# Fitting a minibinder to an ArsR-type helix and its neighbouring strands

This site asks a binder to cover exposed hydrophobic side chains while accommodating the arginines, lysines and polar groups around them. Burying carbon is favourable, but stripping water from a charge is costly unless it finds a partner. The target is a bacterial HTH arsR-type domain-containing protein, and the binder is a helical miniprotein of 88 residues.

Target sequence: MRLKHFNVSFGEQVFKALGDESRIRILNLLQKNKEMCISDIEQVLDFTQTKTSRHLIYLKNSGLVSFRRVDNWVYYFLRDETADLLNQVFNYLEKDDVLIKDQNTYLVLYSNRELAVNKLHNRKWVAAP

Starting binder: NLLSDKLKKYAVLLVEYSLGLFNLSENSAGEILVELAKEDDAPDDAEELKSWLADIFGVDEASEETKKELADALDDLGKALAEIKAAR

In silico complex, binder last:
């Protein structure tokens, strides 16, 4: 997929957003896993809520990230406008140990999350509106 | 936390609006605003910070009622963030 209407103003915002290691780590996870809730991002990256939220605000305002609400859950995902660019960025970074570790951490937590959700079923039942 | 309790409540409103969140703590919201204001592309002057906050959180796109409700909050936050930045 190729970039369609990438002008200088939008490009400046995108490149400023990419100029931060923490934001690159967030974008990598979203590119590989399609969408994540904020708590998954916090747990995989070992970020505080403050750090995660600050970078998500930046990414949202840069036009790289959006969210959708499903019941009480908010899921963050990459916007389509920059998908080809971000694919190329992460192709250049494909062997980076930090990004590989982040994705492996996600895959471990995903497996454990399925088990944990089964054990905590009653709690989610009561909390859901 | 460098913001007053009143200003932290305003920070909660702005951050939750921008990210679609619920139940964000006042301390977390305050820290988010302070750290955002420390970014290299954030202005240093109180009036510029007021406009910058309105832009980055999308307040200018809100209803006139929401803009009026937040006008004093943005002014107060701009002044407080400018003082925090100047103390560095």
């Amino acid at each position: 997929m190729r970039l369609k209407h990438f002008n200088v103003s939008f490009g400046e915002q995108v490149f400023k957003a990419l100029g931060d290691e923490s934001r690159i780590r967030i974008l990598n996870l979203l590119q590989k896993n399609k969408e994540m809730c904020i708590s998954d991002i916090e747990q995989v990256l070992d970020f505080t809520q403050t750090k995660t939220s600050r970078h998500l605000i930046y990414l949202k305002n840069s036009g790289l990230v959006s969210f959708r609400r499903v019941d009480n859950w908010v899921y963050y995902f990459l916007r389509d406008e920059t998908a080809d660019l971000l694919n190329q960025v992460f192709n250049y970074l494909e062997k980076d140990d930090v990004l590989i570790k982040d994705q492996n951490t996600y895959l471990v937590l995903y497996s454990n999350r399925e088990l944990a959700v089964n054990k905590l079923h009653n709690r989610k039942w009561v909390a859901a509106p | 936390n460098l913001l007053s309790d009143k200003l932290k409540k305003y920070a909660v409103l702005l951050v939750e609006y921008s990210l679609g969140l619920f139940n964000l703590s006042e301390n977390s919201a305050g820290e988010i605003l302070v750290e955002l204001a420390k970014e290299d592309d954030a202005p240093d002057d109180a009036e510029e910070l007021k406009s910058w906050l309105a832009d980055i959180f999308g307040v200018d796109e809100a209803s006139e009622e929401t803009k009026k409700e937040l006008a004093d909050a943005l002014d107060d936050l701009g002044k407080a963030l400018a003082e925090i930045k100047a103390a560095r």

Every structure and binding outcome here is a computed prediction, with no assay behind it. Each mutant is made from the working design, the best one so far, and compared with it. All changes are in the binder and come in pairs, so their separate effects can only be inferred.

## The polar rim and the loop beside the strands

The first mutant combines S28N and E39W. S28, on binder helix 2, hydrogen-bonds to target Q49, while E39, in the following loop, forms a salt bridge with target R54 and rests against target Y58. Predicted binding is reduced, and the starting design stays. The mutant has no reliable placement on the target. Losing the charge pair is a plausible cause, though the longer asparagine may also fit less well.

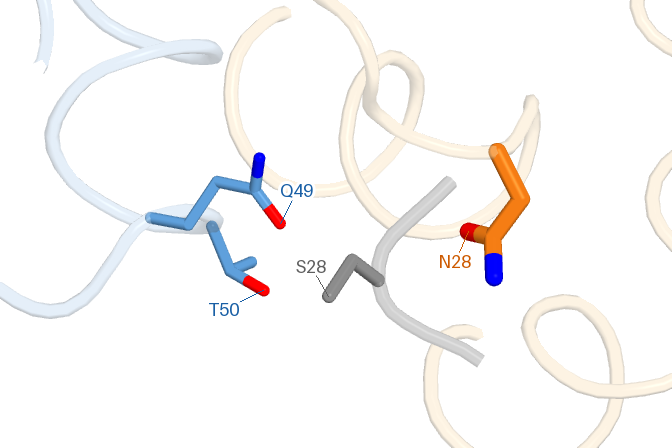
S28N is overlaid on the earlier pose near target Q49 and T50, with the old side chain gray, the new one orange and target residues blue. Each close-up shows one of several predicted models, with close polar atoms joined by dashes; the text goes by what most predictions agree on, which may be fewer bonds.

Next come L21E and I56M. L21, in the loop after binder helix 1, touches target I38, and I56, on binder helix 3, touches target N61. Predicted affinity is much higher, and this becomes the working design. E21 lies against target V74 and hydrogen-bonds to Y76, while M56 spreads across target I57, Y58 and N61. Elsewhere, binder E39 gains a salt bridge to target R23, and binder D41 settles against target Y58. Flexible methionine may follow the helix surface better than branched isoleucine, but the new hydrogen bond could matter too.

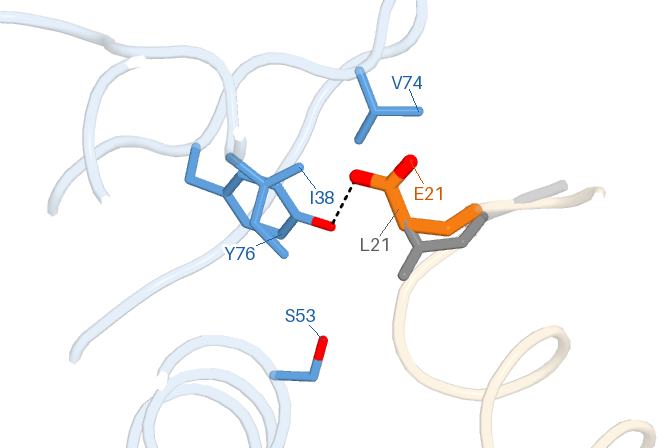
L21E is shown with target I38, S53, V74 and Y76.

D41M and F57Y alter a loop aspartate that touches and hydrogen-bonds to target Y58, and a helix 3 phenylalanine that leans on target I57. The pair ranks far worse and is dropped, with no dependable model of the complex. Methionine cannot reproduce the carboxylate's hydrogen bonding, and tyrosine may bring a hydroxyl into a nonpolar contact.

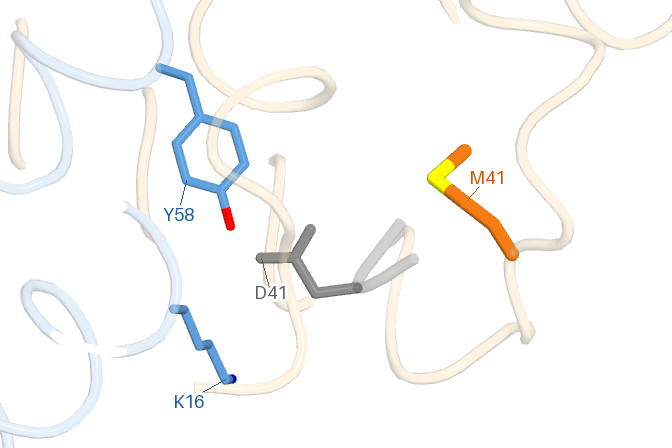
D41M is overlaid on the earlier pose beside target K16 and Y58.

E21I replaces the glutamate that meets target V74 and Y76, while D55K reverses a helix 3 charge that only grazes target N61. Predicted binding is improved, and both changes carry forward. I21 makes only faint contact with V74 and Y76, whereas K55 hydrogen-bonds to target Q13. Lysine's longer reach seems the likelier source of the gain, since position 21 gives up contact.

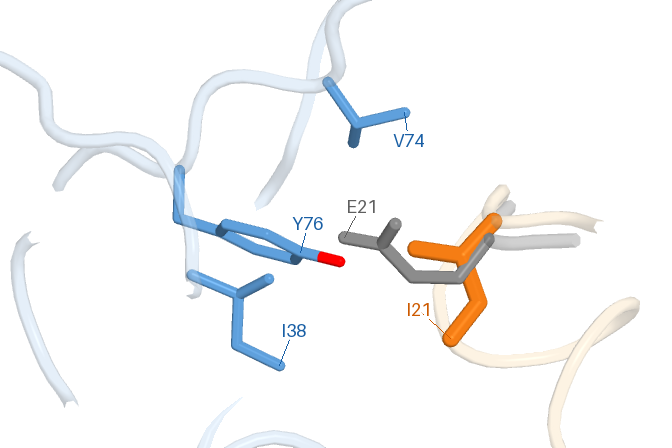
E21I is shown with target I38, V74 and Y76.

## Along the target's central helix

S18W and L36I sit on different binder helices. S18, on helix 1, lies just within reach of target I57, K60 and F67, and L36, on helix 2, rests on target R54. Predicted affinity is much lower, so neither is kept. No trustworthy complex emerges. Tryptophan may be too bulky here, or isoleucine's branch near the backbone may spoil the fit against the arginine.

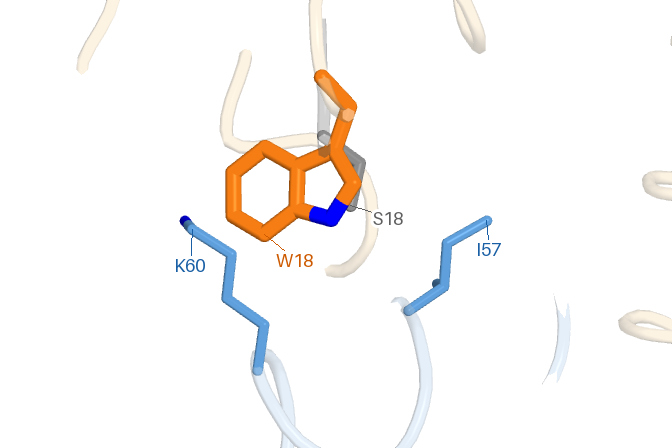
S18W is shown beside target I57 and K60.

Another mutant pairs F22L with E39Y. In the working design, loop residue F22 touches target N72, and E39 bridges target R23 and R54 while lying against Y58. This ranks far worse and is set aside. Its binding geometry is uncertain, but a neutral tyrosine cannot form those salt bridges, which suggests that the arginines need an acidic partner.

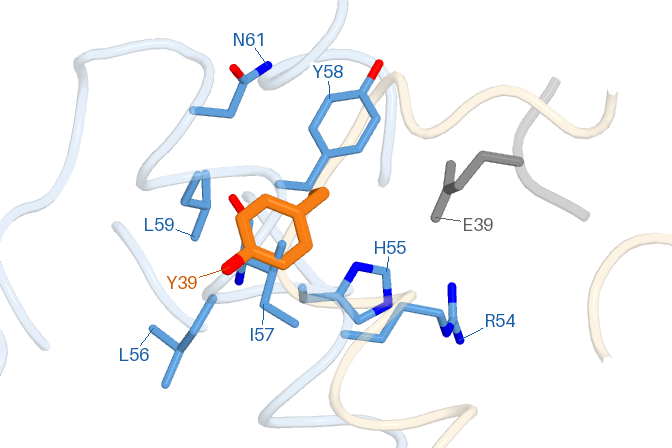
E39Y is overlaid on the earlier pose along the target helix bearing R54, I57, Y58 and N61.

S18D puts a charge on the serine site at the edge of target I57, K60 and F67, and M56S shortens the methionine covering target I57, Y58 and N61. Predicted binding is sharply reduced, leaving the working design in place. There is no secure pose to inspect. Serine probably leaves the helix surface uncovered, and aspartate may be costly beside hydrophobic groups despite the nearby lysine.

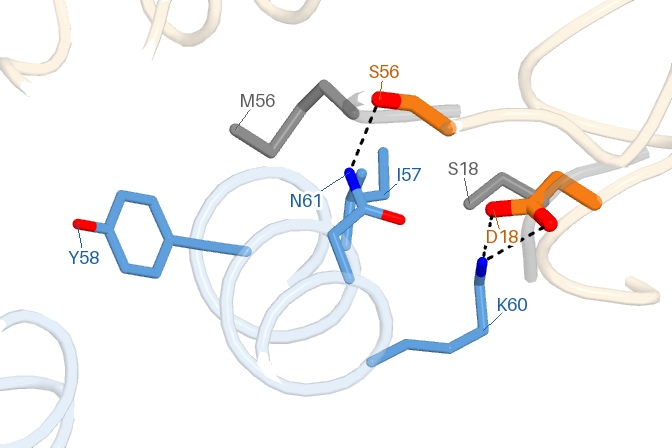
M56S and S18D are shown with target I57, Y58, K60 and N61.

G20S changes the loop glycine whose backbone hydrogen-bonds to target R69, and L36D changes the leucine against target R54. The mutant ranks far worse and is discarded without a reliable docking arrangement. An acid near arginine can be attractive, but leucine may be serving to cover the arginine's hydrocarbon stem. The loop may also need a backbone shape that glycine adopts more easily than serine.

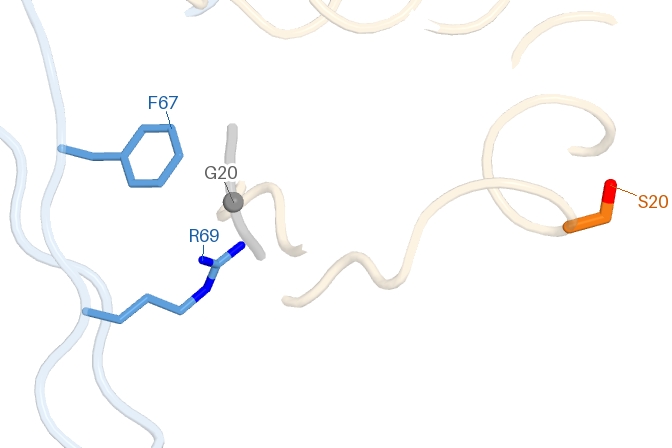
G20S is overlaid on the earlier pose near target F67 and R69.

S18F comes with I32T. The serine skims target I57, K60 and F67, while I32, on binder helix 2, sits against target T50 and S53. Predicted affinity is far lower, and the pair is left behind. The complex is too uncertain to assign contacts. Threonine offers less hydrophobic surface than isoleucine, and a ring at position 18 may crowd the interface.

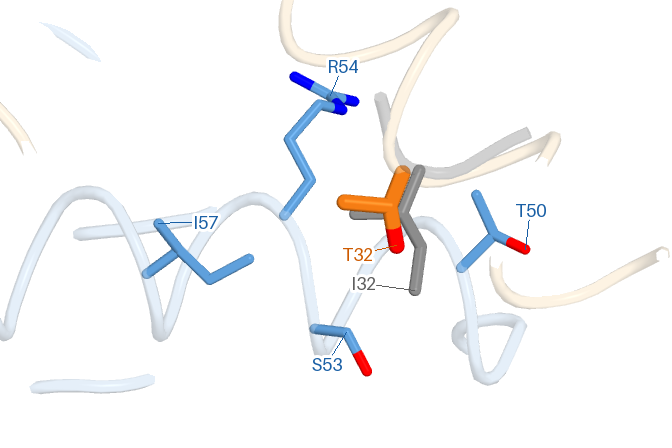
I32T is overlaid on the earlier pose among target T50, S53, R54 and I57.

L19S and E39H change separate parts of the interface. L19, on binder helix 1, nestles among target S53, L56 and I57, with its backbone hydrogen-bonded to Y76. E39 holds target R23 and R54 beside Y58. Predicted binding is greatly reduced, and the working design stands. No convincing pose remains, plausibly because a hydrophobic anchor and a negative charge disappear together.

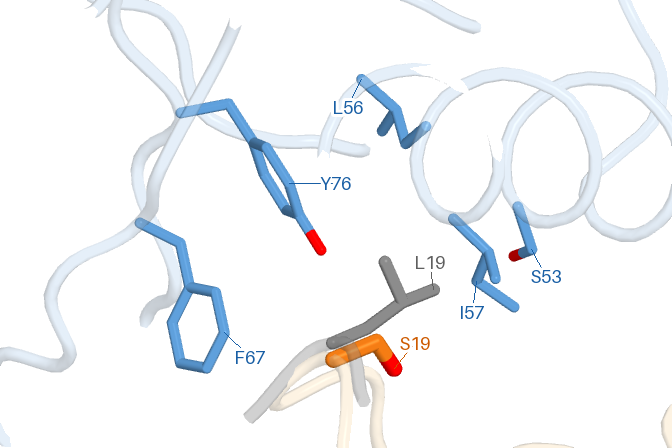
L19S is shown with target S53, L56, I57, F67 and Y76.

## Where helix meets strands

F22E replaces the ring touching target N72, and S28A trims a serine that now only brushes target Q49 and T50. This mutant ranks better and becomes the working design. E22 forms a salt bridge with target R69, while A28 remains at the fringe of Q49 and T50. The charge pair is the visible explanation, although alanine's preference for helices may help.

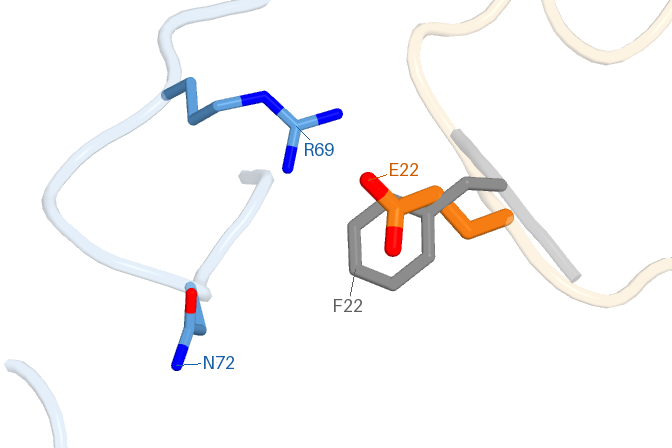
F22E is shown with target R69 and N72.

V15L and L19V exchange side chains within binder helix 1. V15 touches target I57, and L19 fits against target S53, L56, I57 and Y76, keeping its backbone bond to Y76. The exchange gives much lower predicted affinity and is not retained. The binder cannot be placed with confidence. Because composition is identical, shape is the likely issue: valine may fall short where leucine reaches, and leucine may crowd position 15.

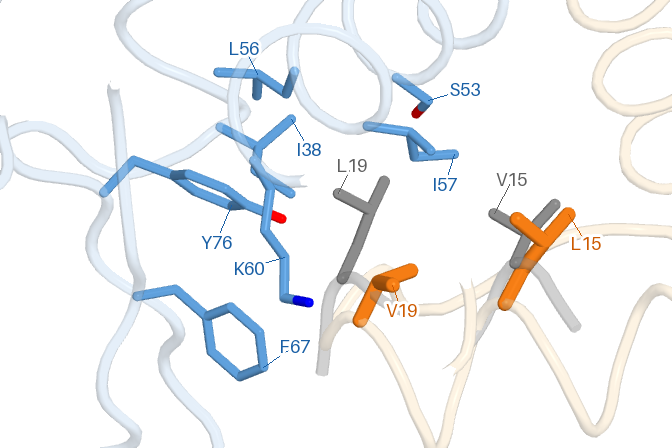
L19V and V15L are shown with target residues including S53, L56, I57 and Y76.

L19H puts a polar ring in that same leucine site, and F57Y adds a hydroxyl to the binder ring on target I57. The result ranks far worse, so both are dropped. H19 touches target F67, and its backbone bonds to target R69, which loses its bond to binder G20. Binder I21, E35 and D41 gain contacts with target S53, R54 and K16, respectively. Y57 still meets target I57, so suspicion falls mainly on histidine leaving the leucine's niche.

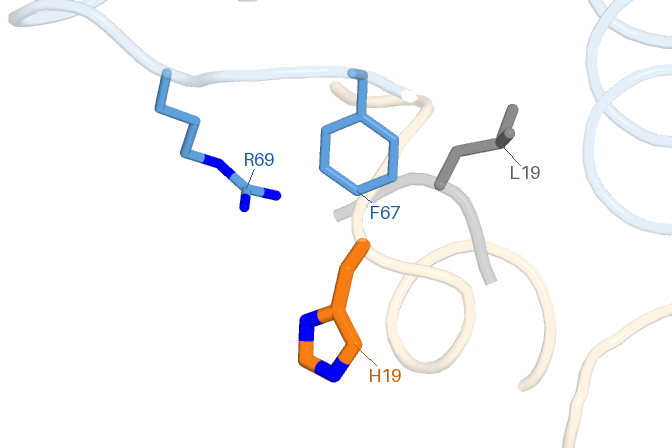
L19H is shown near target F67 and R69, with the old binder laid onto the new pose.

S18Y enlarges the serine bordering target I57, K60 and F67, while L24Y replaces a loop leucine resting on target Q49. Predicted binding is strongly reduced, and the working design is unaltered. Y18 does engage I57, K60 and F67, Y24 hydrogen-bonds to target S53, and binder E35 reaches target R54. However, binder V15 loses target I57, and binder L19 trades target S53 and L56 for F67. The ring at position 18 may be levering helix 1 out of its seat.

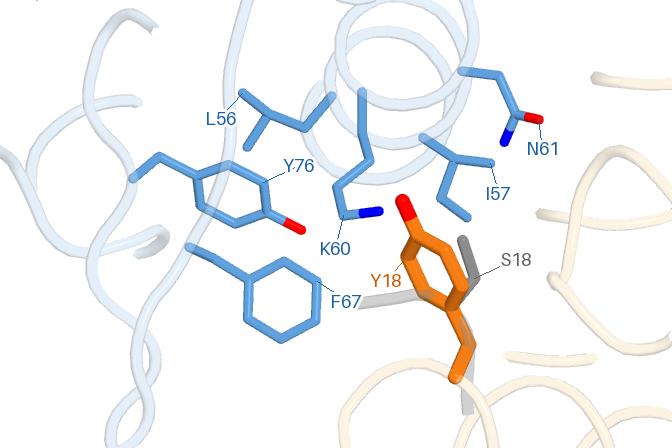
S18Y is shown with target L56, I57, K60, N61, F67 and Y76.

L24Y is then paired with I21E. L24 again starts against target Q49, and I21 has only glancing contact with target R69 and Y76. Predicted affinity is higher, and both changes enter the working design. E21 recovers its contact with target V74 and its hydrogen bond to Y76. Y24 lies across target Q49 and S53, hydrogen-bonding to the serine, while binder E35 and L36 gain target R54 and I57, respectively. Tyrosine can therefore be accommodated at position 24, which points to S18Y as the likelier problem in the preceding mutant.

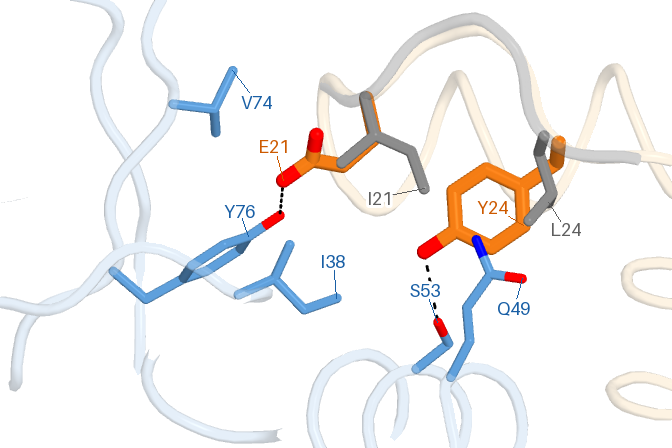
I21E and L24Y are shown with target I38, Q49, S53, V74 and Y76.

## The flanks of the site

A28L enlarges the alanine at the margin of target Q49 and T50. Its partner, D41W, replaces the aspartate that touches target K16 and Y58 and hydrogen-bonds to the latter. The mutant ranks far worse and is not adopted. L28 reaches Q49 and W41 lies on Y58, but the hydrogen bond is gone and the binder shifts. Binder V15, L19 and Y24 lose their packing against target I57, Y76 and S53, respectively. Added bulk at the edges seems to disturb the fit in the middle.

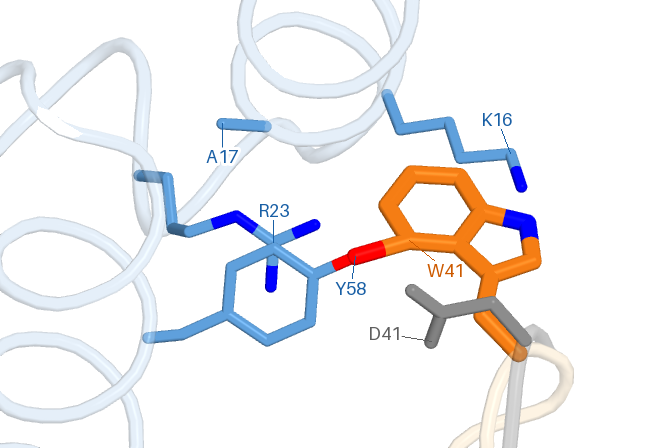
D41W is shown with target K16, A17, R23 and Y58.

## The interface as a whole

The best design is the mutant made with I21E and L24Y. Relative to the start, it carries L21E, F22E, L24Y, S28A, D55K and I56M. It ranks far better than the starting binder, and its interface is predicted with confidence.

Final binder: NLLSDKLKKYAVLLVEYSLGEENYSENAAGEILVELAKEDDAPDDAEELKSWLAKMFGVDEASEETKKELADALDDLGKALAEIKAAR

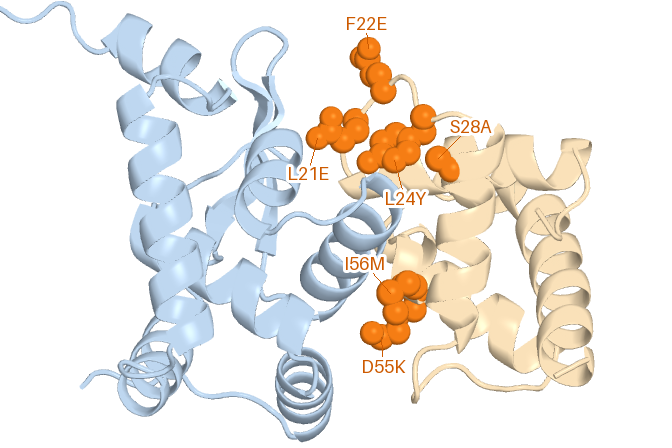
The final complex shows the target in pale blue and the binder in pale orange, with side chains that differ from the start as orange spheres.

The predictions favor a closely fitted hydrophobic centre. Binder V15, L19, L36, M56 and F57 gather around target I57, and binder I32 covers target T50, S53 and R54. Leucine appears to suit position 19, between helix and strand, and a long, flexible side chain appears to suit position 56.

Around that centre, they favor matched polar partners: binder E39 for target R23 and R54, E22 for target R69, D41 for target Y58, K55 for target Q13 and N61, and Y24 for target S53. Binder G20 supplies a backbone bond to target R69. Position 21 seems more tolerant, since glutamate and isoleucine both occur in improved mutants, though glutamate adds a hydrogen bond to target Y76.

With the caution that no change is tested alone, the predictions argue against bulky or acidic residues at binder position 18, shorter or polar replacements in the hydrophobic centre, and loss of the acids at 39 and 41. They favor keeping positions 18 and 28 small, and adding contacts only where helix 1 stays seated.